# Changing a minibinder against a Lactobacillus DUF2188 protein

The target is a DUF2188 domain-containing protein from Lactobacillus.

Target sequence: MGKAEVTKNVWVTTHGDKWAVKIAGSDKISKTFDRKPDALEYAKRLAQKEKTELISQKRNGRINLKNSYGHDSPKAAG

Starting binder sequence: SEEESEEEVAEYYRDVVDEVGASLVERRGMSPSEARALVRRILRENDSEEDILAEFRRYISNQSDLNMAMVLLDDYMDARAEAAAAAQ

Predicted complex (target, then binder):
Amino acid sequence: MGKAEVTKNVWVTTHGDKWAVKIAGSDKISKTFDRKPDALEYAKRLAQKEKTELISQKRNGRINLKNSYGHDSPKAAG
Amino acid sequence: SEEESEEEVAEYYRDVVDEVGASLVERRGMSPSEARALVRRILRENDSEEDILAEFRRYISNQSDLNMAMVLLDDYMDARAEAAAAAQ
Repeated sequence: MGKAEVTKNVWVTTHGDKWAVKIAGSDKISKTFDRKPDALEYAKRLAQKEKTELISQKRNGRINLKNSYGHDSPKAAG
Repeated sequence: SEEESEEEVAEYYRDVVDEVGASLVERRGMSPSEARALVRRILRENDSEEDILAEFRRYISNQSDLNMAMVLLDDYMDARAEAAAAAQ
């Protein structure tokens, strides 16, 4: 019995005065960028690869982007 | 604060100009300075997000470029509105 890793959403959030790309469920920031467009492009490529959602926040915490590149996650085995 | 709001507006404004401008350079062969000047003019001459997007759509046909422009414009328009409210 094994667990398949579920496809996890990719977030673009603030990190200090920079933008961070994070994968949901990870403790670590995947990468940081000075400018939001660069973070968005990196996060888009990750979300496409993982067939999951790209979610982007404004600096005030509100979400203003939610793009899906594939909704079906591999089923995790218990 | 009002100063933090204005810094946010400036950051987003720069992102819109740079990213839409880069699309014009890459796809339409404009010089960087001509591209940035066009984007600044569009932002200056149109007050509503709808009118600005209509102008962007006249020049941007690549859907990925347009999607980026729309997100960044939304950020910019929100920051601009928040800065105006903070100044009142």

Every structure and binding outcome here comes from computation rather than experiment.

## Design 1: V71A

V71, on binder helix 4, rests against target L65. Is the V71A variant expected to keep, gain or lose binding?

Result: Likely to gain binding, by a large margin. A71 sits against target N64 and forms a backbone hydrogen bond with it, while binder S64 trades its hydrogen bond to target K44 for bonding with target N67. The smaller side chain probably lets the helix settle closer to this target strand. V71A joins the parent sequence, the best so far and the basis for further changes.

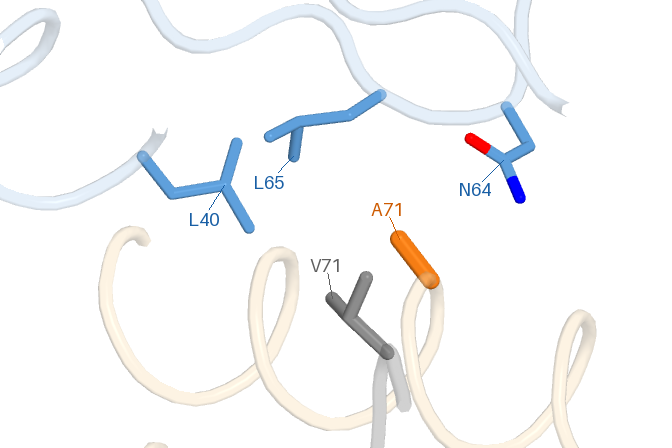
V71A beside target L40, N64 and L65, with the old side chain gray, the new one orange and target residues blue. Each close-up shows one of several predicted models, with close polar atoms joined by dashes; the text follows the consensus of the predictions, so the two can differ.

## Design 2: D78N

Binder D78 forms a salt bridge with target K58. Is D78N predicted to be deleterious to binding?

Result: Yes, strongly deleterious. N78 only grazes K58, and binder D74 loses its hydrogen bond to target N64. Asparagine is about the size of aspartate but neutral, which suggests that the negative charge matters here. The parent sequence keeps D78.

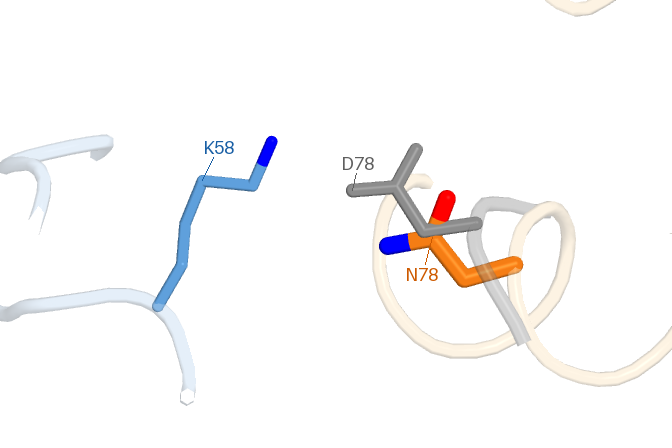
D78N beside target K58.

## Design 3: A71V+D78E

Binder A71 has a backbone hydrogen bond to target N64, and binder D78 pairs with target K58. What is the predicted verdict on A71V+D78E: a help, a hindrance or neither?

Result: A large hindrance, and neither change is kept. E78 preserves the salt bridge and adds a hydrogen bond to target N60. However, V71 returns to target L65, and binder S64 lets go of target N67. This reverses the rearrangement in Design 1, so valine could explain the loss, although glutamate's own effect is not isolated.

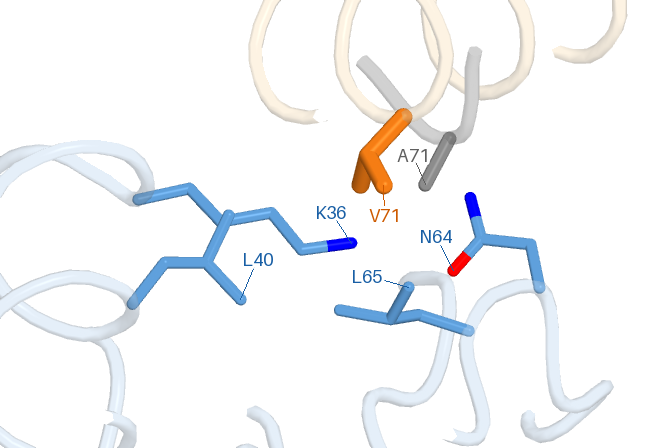
A71V among target K36, L40, N64 and L65.

## Design 4: A71L+D78E

Binder A71 nestles against target N64, while binder D78 offsets the charge of target K58. Before A71L+D78E goes on the order sheet, is it expected to hurt binding?

Result: Yes, predicted binding suffers greatly. The binder cannot be placed reliably on the target, so there are no contacts to interpret. Leucine may be too bulky for the close approach that alanine allows, but the accompanying change leaves that uncertain. The parent sequence stands.

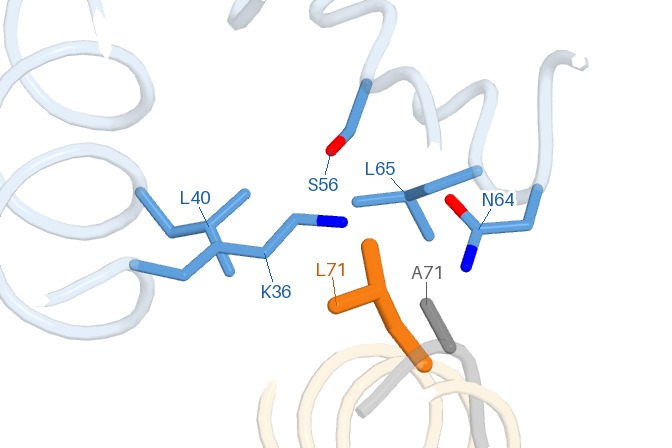
A71L among target K36, L40, S56, N64 and L65.

## Design 5: D78I

The carboxylate of binder D78 pairs with target K58. Would D78I likely compromise the binder's hold?

Result: Yes, the predicted hold is far weaker, and no dependable binding arrangement emerges. Isoleucine offers lysine neither an opposite charge nor a side-chain hydrogen bond. As with asparagine, removing the acid is the likely problem, and D78 stays.

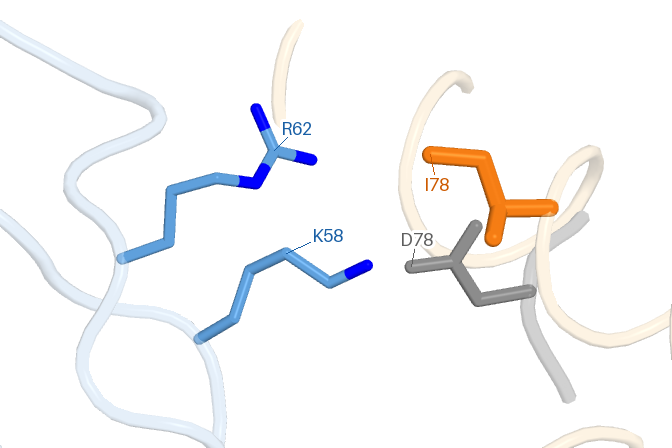
D78I near target K58 and R62.

## Design 6: D74Y

Binder D74 makes a salt bridge with target K58 and a hydrogen bond with target N64. Is predicted binding gained or reduced with D74Y?

Result: Greatly reduced. Y74 merely brushes N64, and the salt bridge is gone. A short acid appears well suited to reaching both partners, a job the large neutral ring does not take over. The parent sequence keeps D74.

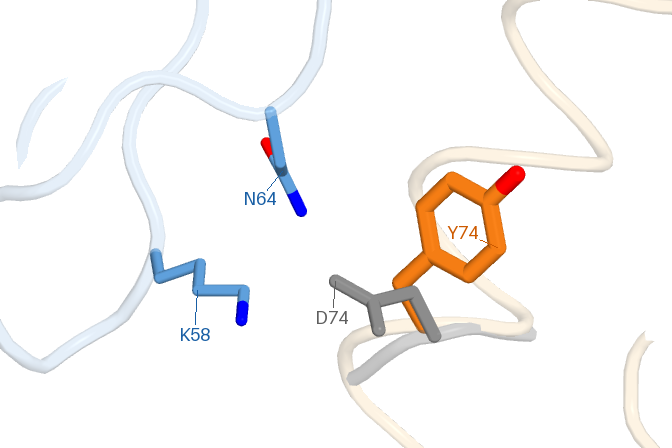
D74Y beside target K58 and N64.

## Design 7: D18L+D75V

D18, on binder helix 1, forms a salt bridge with target R35. Binder D75 does the same with target K36 and hydrogen-bonds to target N64. Should we expect D18L+D75V to keep, gain or lose binding?

Result: Likely to lose binding. L18 finds no steady partner, and V75 simply leans on K36. The binder shifts, so that its E4 pairs with target R35 while its D15 disengages. The missing charges probably cause the decline, though their shares cannot be separated. Both changes are dropped.

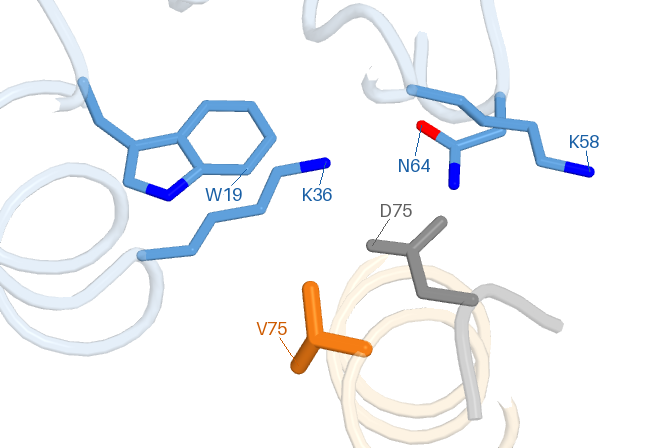
D75V with target W19, K36, K58 and N64.

## Design 8: Q63E

Binder Q63 has no lasting contact with the target. Is Q63E deleterious to modelled binding?

Result: No, it is about neutral. E63 also stays unengaged, so the added charge seems to find nothing to pair with. The parent sequence retains Q63.

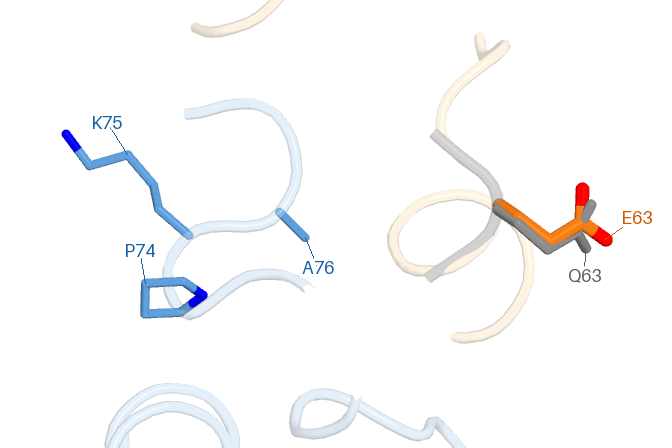
Q63E with target P74, K75 and A76.

## Design 9: M68F

Binder M68 lies against the hydrophobic target residues L40 and L65. Is M68F predicted to be a help, a hindrance or neither?

Result: A hindrance. F68 touches both leucines and reaches target K44, but binder S64 loses a hydrogen bond to target N67 and its packing against target Y69. The rigid ring may fit only at the expense of these neighboring contacts. The change is not kept.

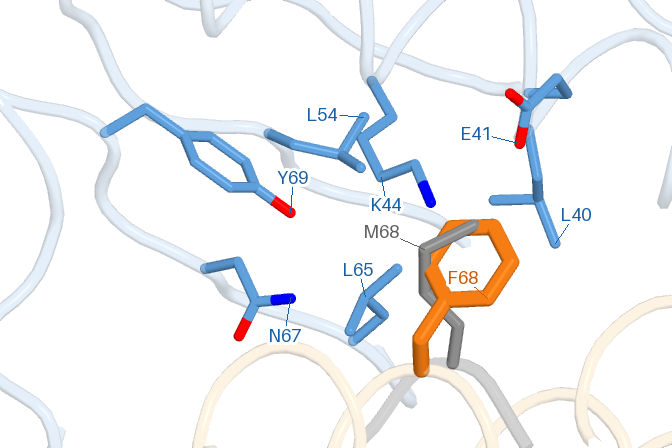
M68F with nearby target residues including L40, K44, L65, N67 and Y69.

## Design 10: E8L+M68I

Binder E8 has no steady target partner in the parent sequence, and binder M68 touches target L40 and L65. Before ordering E8L+M68I, should I expect it to hurt binding?

Result: No, it is predicted to help. I68 rests on L65, while L8 makes glancing contact with target R59. Compact, branched isoleucine may suit the space beside the strand, but the contacts do not clearly explain the gain, and neither change can be credited alone. Both enter the parent sequence.

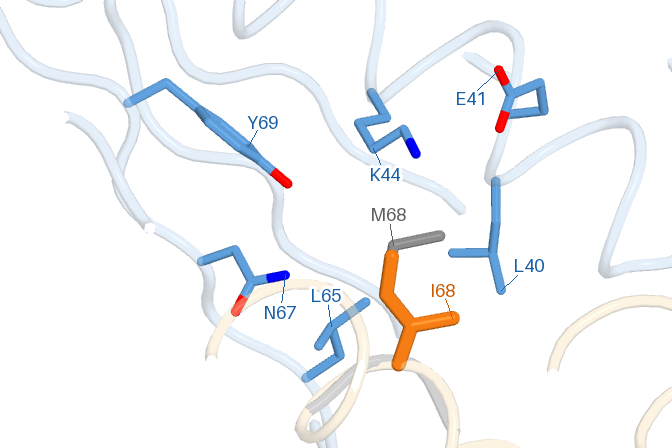
M68I with nearby target residues including L40, K44 and L65.

## Design 11: N67E+I68V

Binder N67 hydrogen-bonds to the target's own N67, and binder I68 sits on target L65. Would N67E+I68V be expected to compromise the hold?

Result: Yes, probably severely. E67 contacts target N67 and gains a salt bridge with target K75, but V68 leaves L65 and only skims target L40. Binder S64 also loses its backbone hydrogen bond to target N67 and its packing against target Y69. The new charge pair apparently cannot make up for a poorer fit along the strand. Neither change is carried forward.

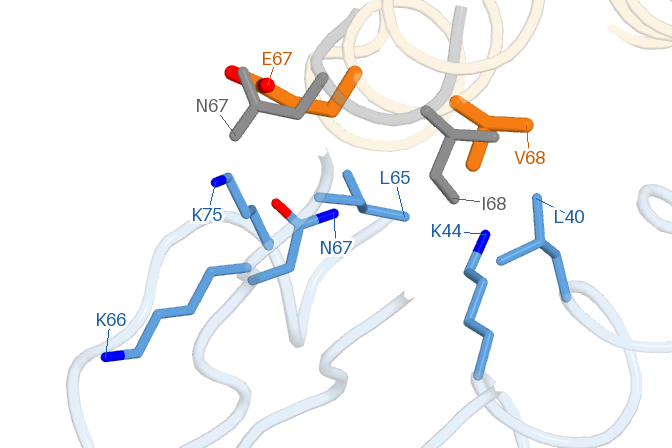
N67E+I68V with target L40, K44, L65, K66, N67 and K75.

## Design 12: L72Y+D74Y

Binder L72 lies against target K36 and L40, while binder D74 bonds with target K58 and N64. Is computed binding gained or reduced with L72Y+D74Y?

Result: Reduced. Y72 touches target P37 and L40, Y74 has no steady partner, and binder D18 loses its salt bridge to target R35. D74Y alone is unfavorable in Design 6, making it the likelier cause. The parent sequence is unchanged.

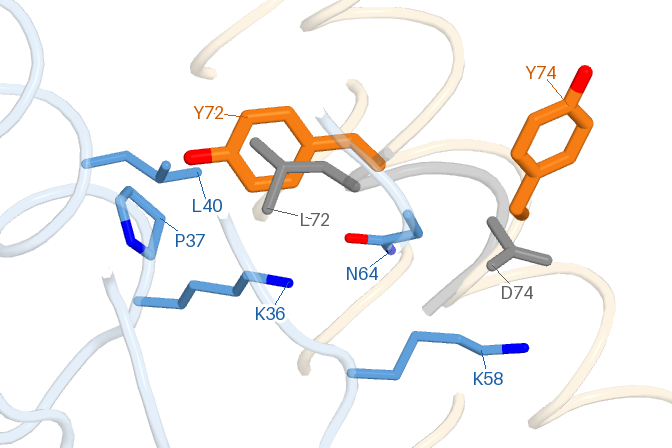
L72Y+D74Y with target K36, P37, L40, K58 and N64.

## Design 13: D75V

Binder D75 links to target K36 through a salt bridge and to target N64 through a hydrogen bond. Is D75V by itself expected to keep, gain or lose binding?

Result: Likely to lose a great deal. V75 touches K36 but makes neither polar bond, and binder A71 loses its backbone hydrogen bond to N64. Salt bridges on binder helix 1 rearrange too. Aspartate probably helps position helix 4 as well as attracting the lysine, and D75 stays.

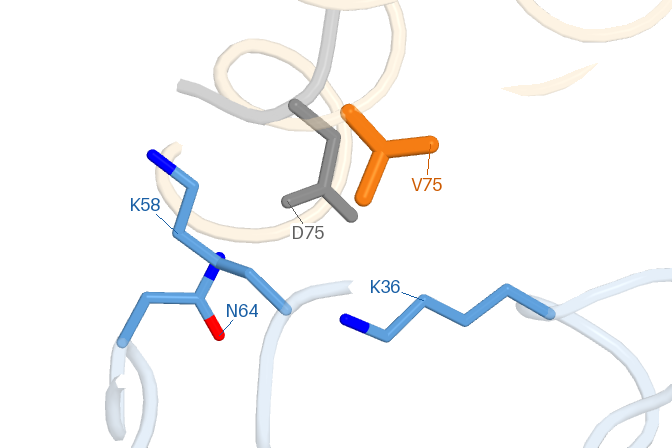
D75V beside target K36, K58 and N64.

## Design 14: A69G

Binder A69 makes no consistent target contact. Is A69G predicted to be deleterious?

Result: No, it is roughly neutral. G69 likewise stays clear of the target, while binder L8 settles against target R59. Glycine can destabilize a helix, but no clear cost appears here. The parent sequence keeps A69.

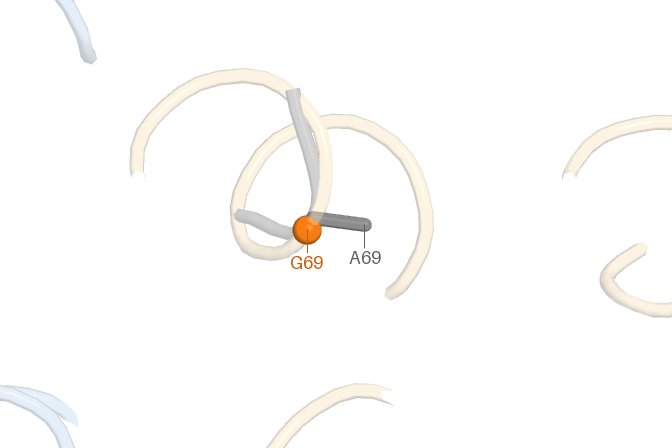
A69G, with no target residue near enough to be drawn.

## Design 15: D65W

Binder D65 only just reaches target K44. Do the predictions make D65W a help, a hindrance or neither?

Result: Neither, really. W65 also just reaches K44, suggesting that the large ring finds no pocket. Target R59 gains contact with binder L8 but loses its salt bridge to binder E11. D65 is retained.

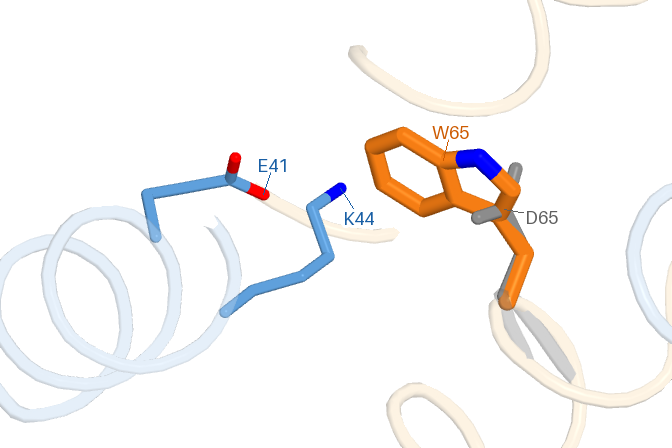
D65W near target E41 and K44.

## Design 16: D15K+D18K

Binder D15 and D18 both form salt bridges with target R35, and D15 also rests on target P37. Before I order D15K+D18K, is it predicted to hurt binding?

Result: Yes, predicted binding suffers. The binder shifts and both lysines pair with target E41, with K15 still touching P37. Like charges now meet, binder K18 near target R45 and binder E11 near target D38, and the bonds from binder E11 and Y12 to target R59 disappear. The new salt bridges seem a poor trade for the original alignment, and both aspartates stay.

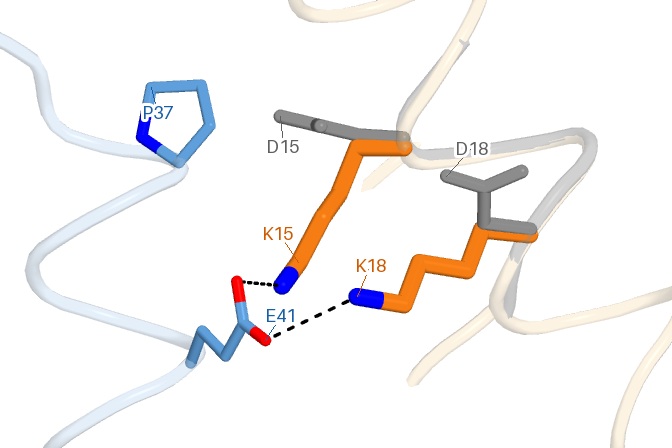
D15K+D18K near target P37 and E41, with the old binder laid onto the new pose.

## Design 17: Y12T

Binder Y12 hydrogen-bonds to target R59. Would Y12T likely compromise the binder's hold?

Result: Unlikely; the hold is predicted to tighten. T12 has no steady target contact, while binder L8 now lies against R59. Removing the ring may give the arginine room to settle, but the same L8 contact appears in neutral designs, so it does not fully explain the gain. Y12T joins the parent sequence.

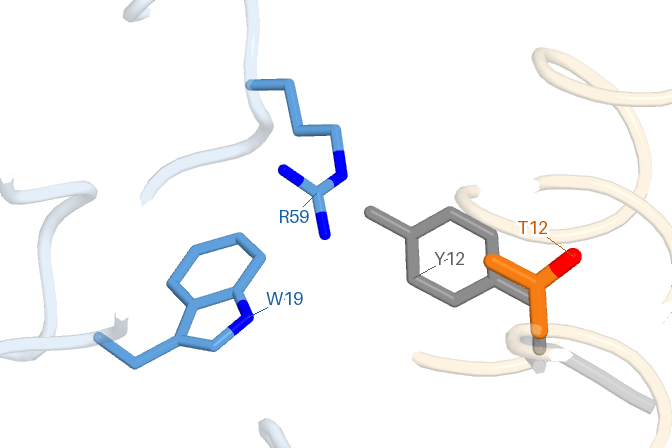
Y12T with target W19 and R59.

## Design 18: A83L

Binder A83 has no regular partner on the target. Is predicted binding gained or reduced with A83L?

Result: Neither; it is essentially unchanged. L83 also makes no steady contact, probably because it lies beyond the binding face. The parent sequence keeps A83.

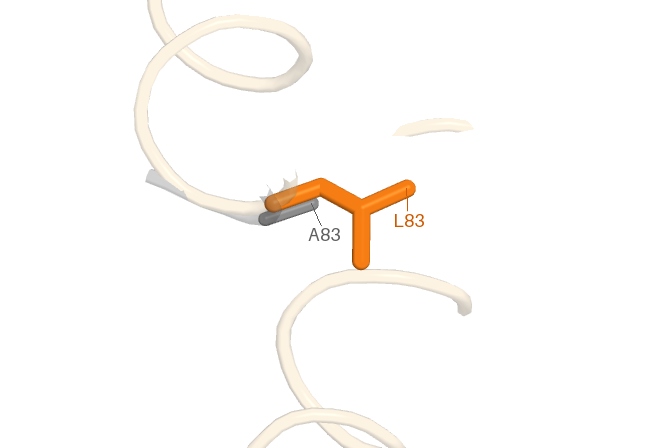
A83L, with no target residue close enough to show.

## The resulting binder

The best design overall carries E8L+Y12T+M68I+V71A. It is predicted to bind far better than the starting binder, and its interface is modelled with confidence.

Final sequence: SEEESEELVAETYRDVVDEVGASLVERRGMSPSEARALVRRILRENDSEEDILAEFRRYISNQSDLNIAMALLDDYMDARAEAAAAAQ

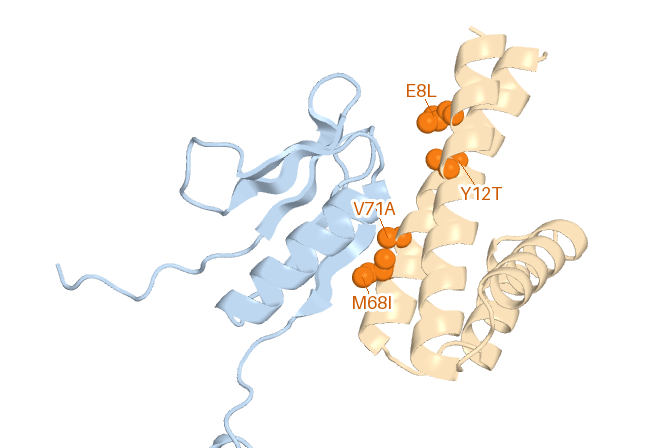
The whole final complex, with the target pale blue, the binder pale orange and the side chains of E8L+Y12T+M68I+V71A as orange spheres.

## What does this target want from a binder?

The predictions favor a helix that lies close to the target strand from N64 to N67. Alanine at binder position 71 gives the clearest gain, probably by making room for a backbone hydrogen bond to target N64. Binder S64 and N67 add hydrogen bonds to target N67, and S64 also engages target Y69. Medium-sized hydrophobic side chains complete this face, with binder I68 on target L65 and binder L72 on target K36 and L40.

They also favor acids opposite the target's basic residues. Binder D74 and D78 pair with target K58, and binder D75 with target K36. Each single change that removes one of these acids sharply lowers predicted binding. On helix 1, binder D15 and D18 pair with target R35, binder L8 and E11 meet target R59, and threonine is preferred to tyrosine at position 12.

The predictions argue against neutralizing or reversing the paired aspartates and against phenylalanine at binder position 68. Side chains larger than alanine at 71 also look unfavorable, although leucine is tried only alongside another change. The changes tried at binder positions 63, 65, 69 and 83, which have little or no target contact, make little predicted difference.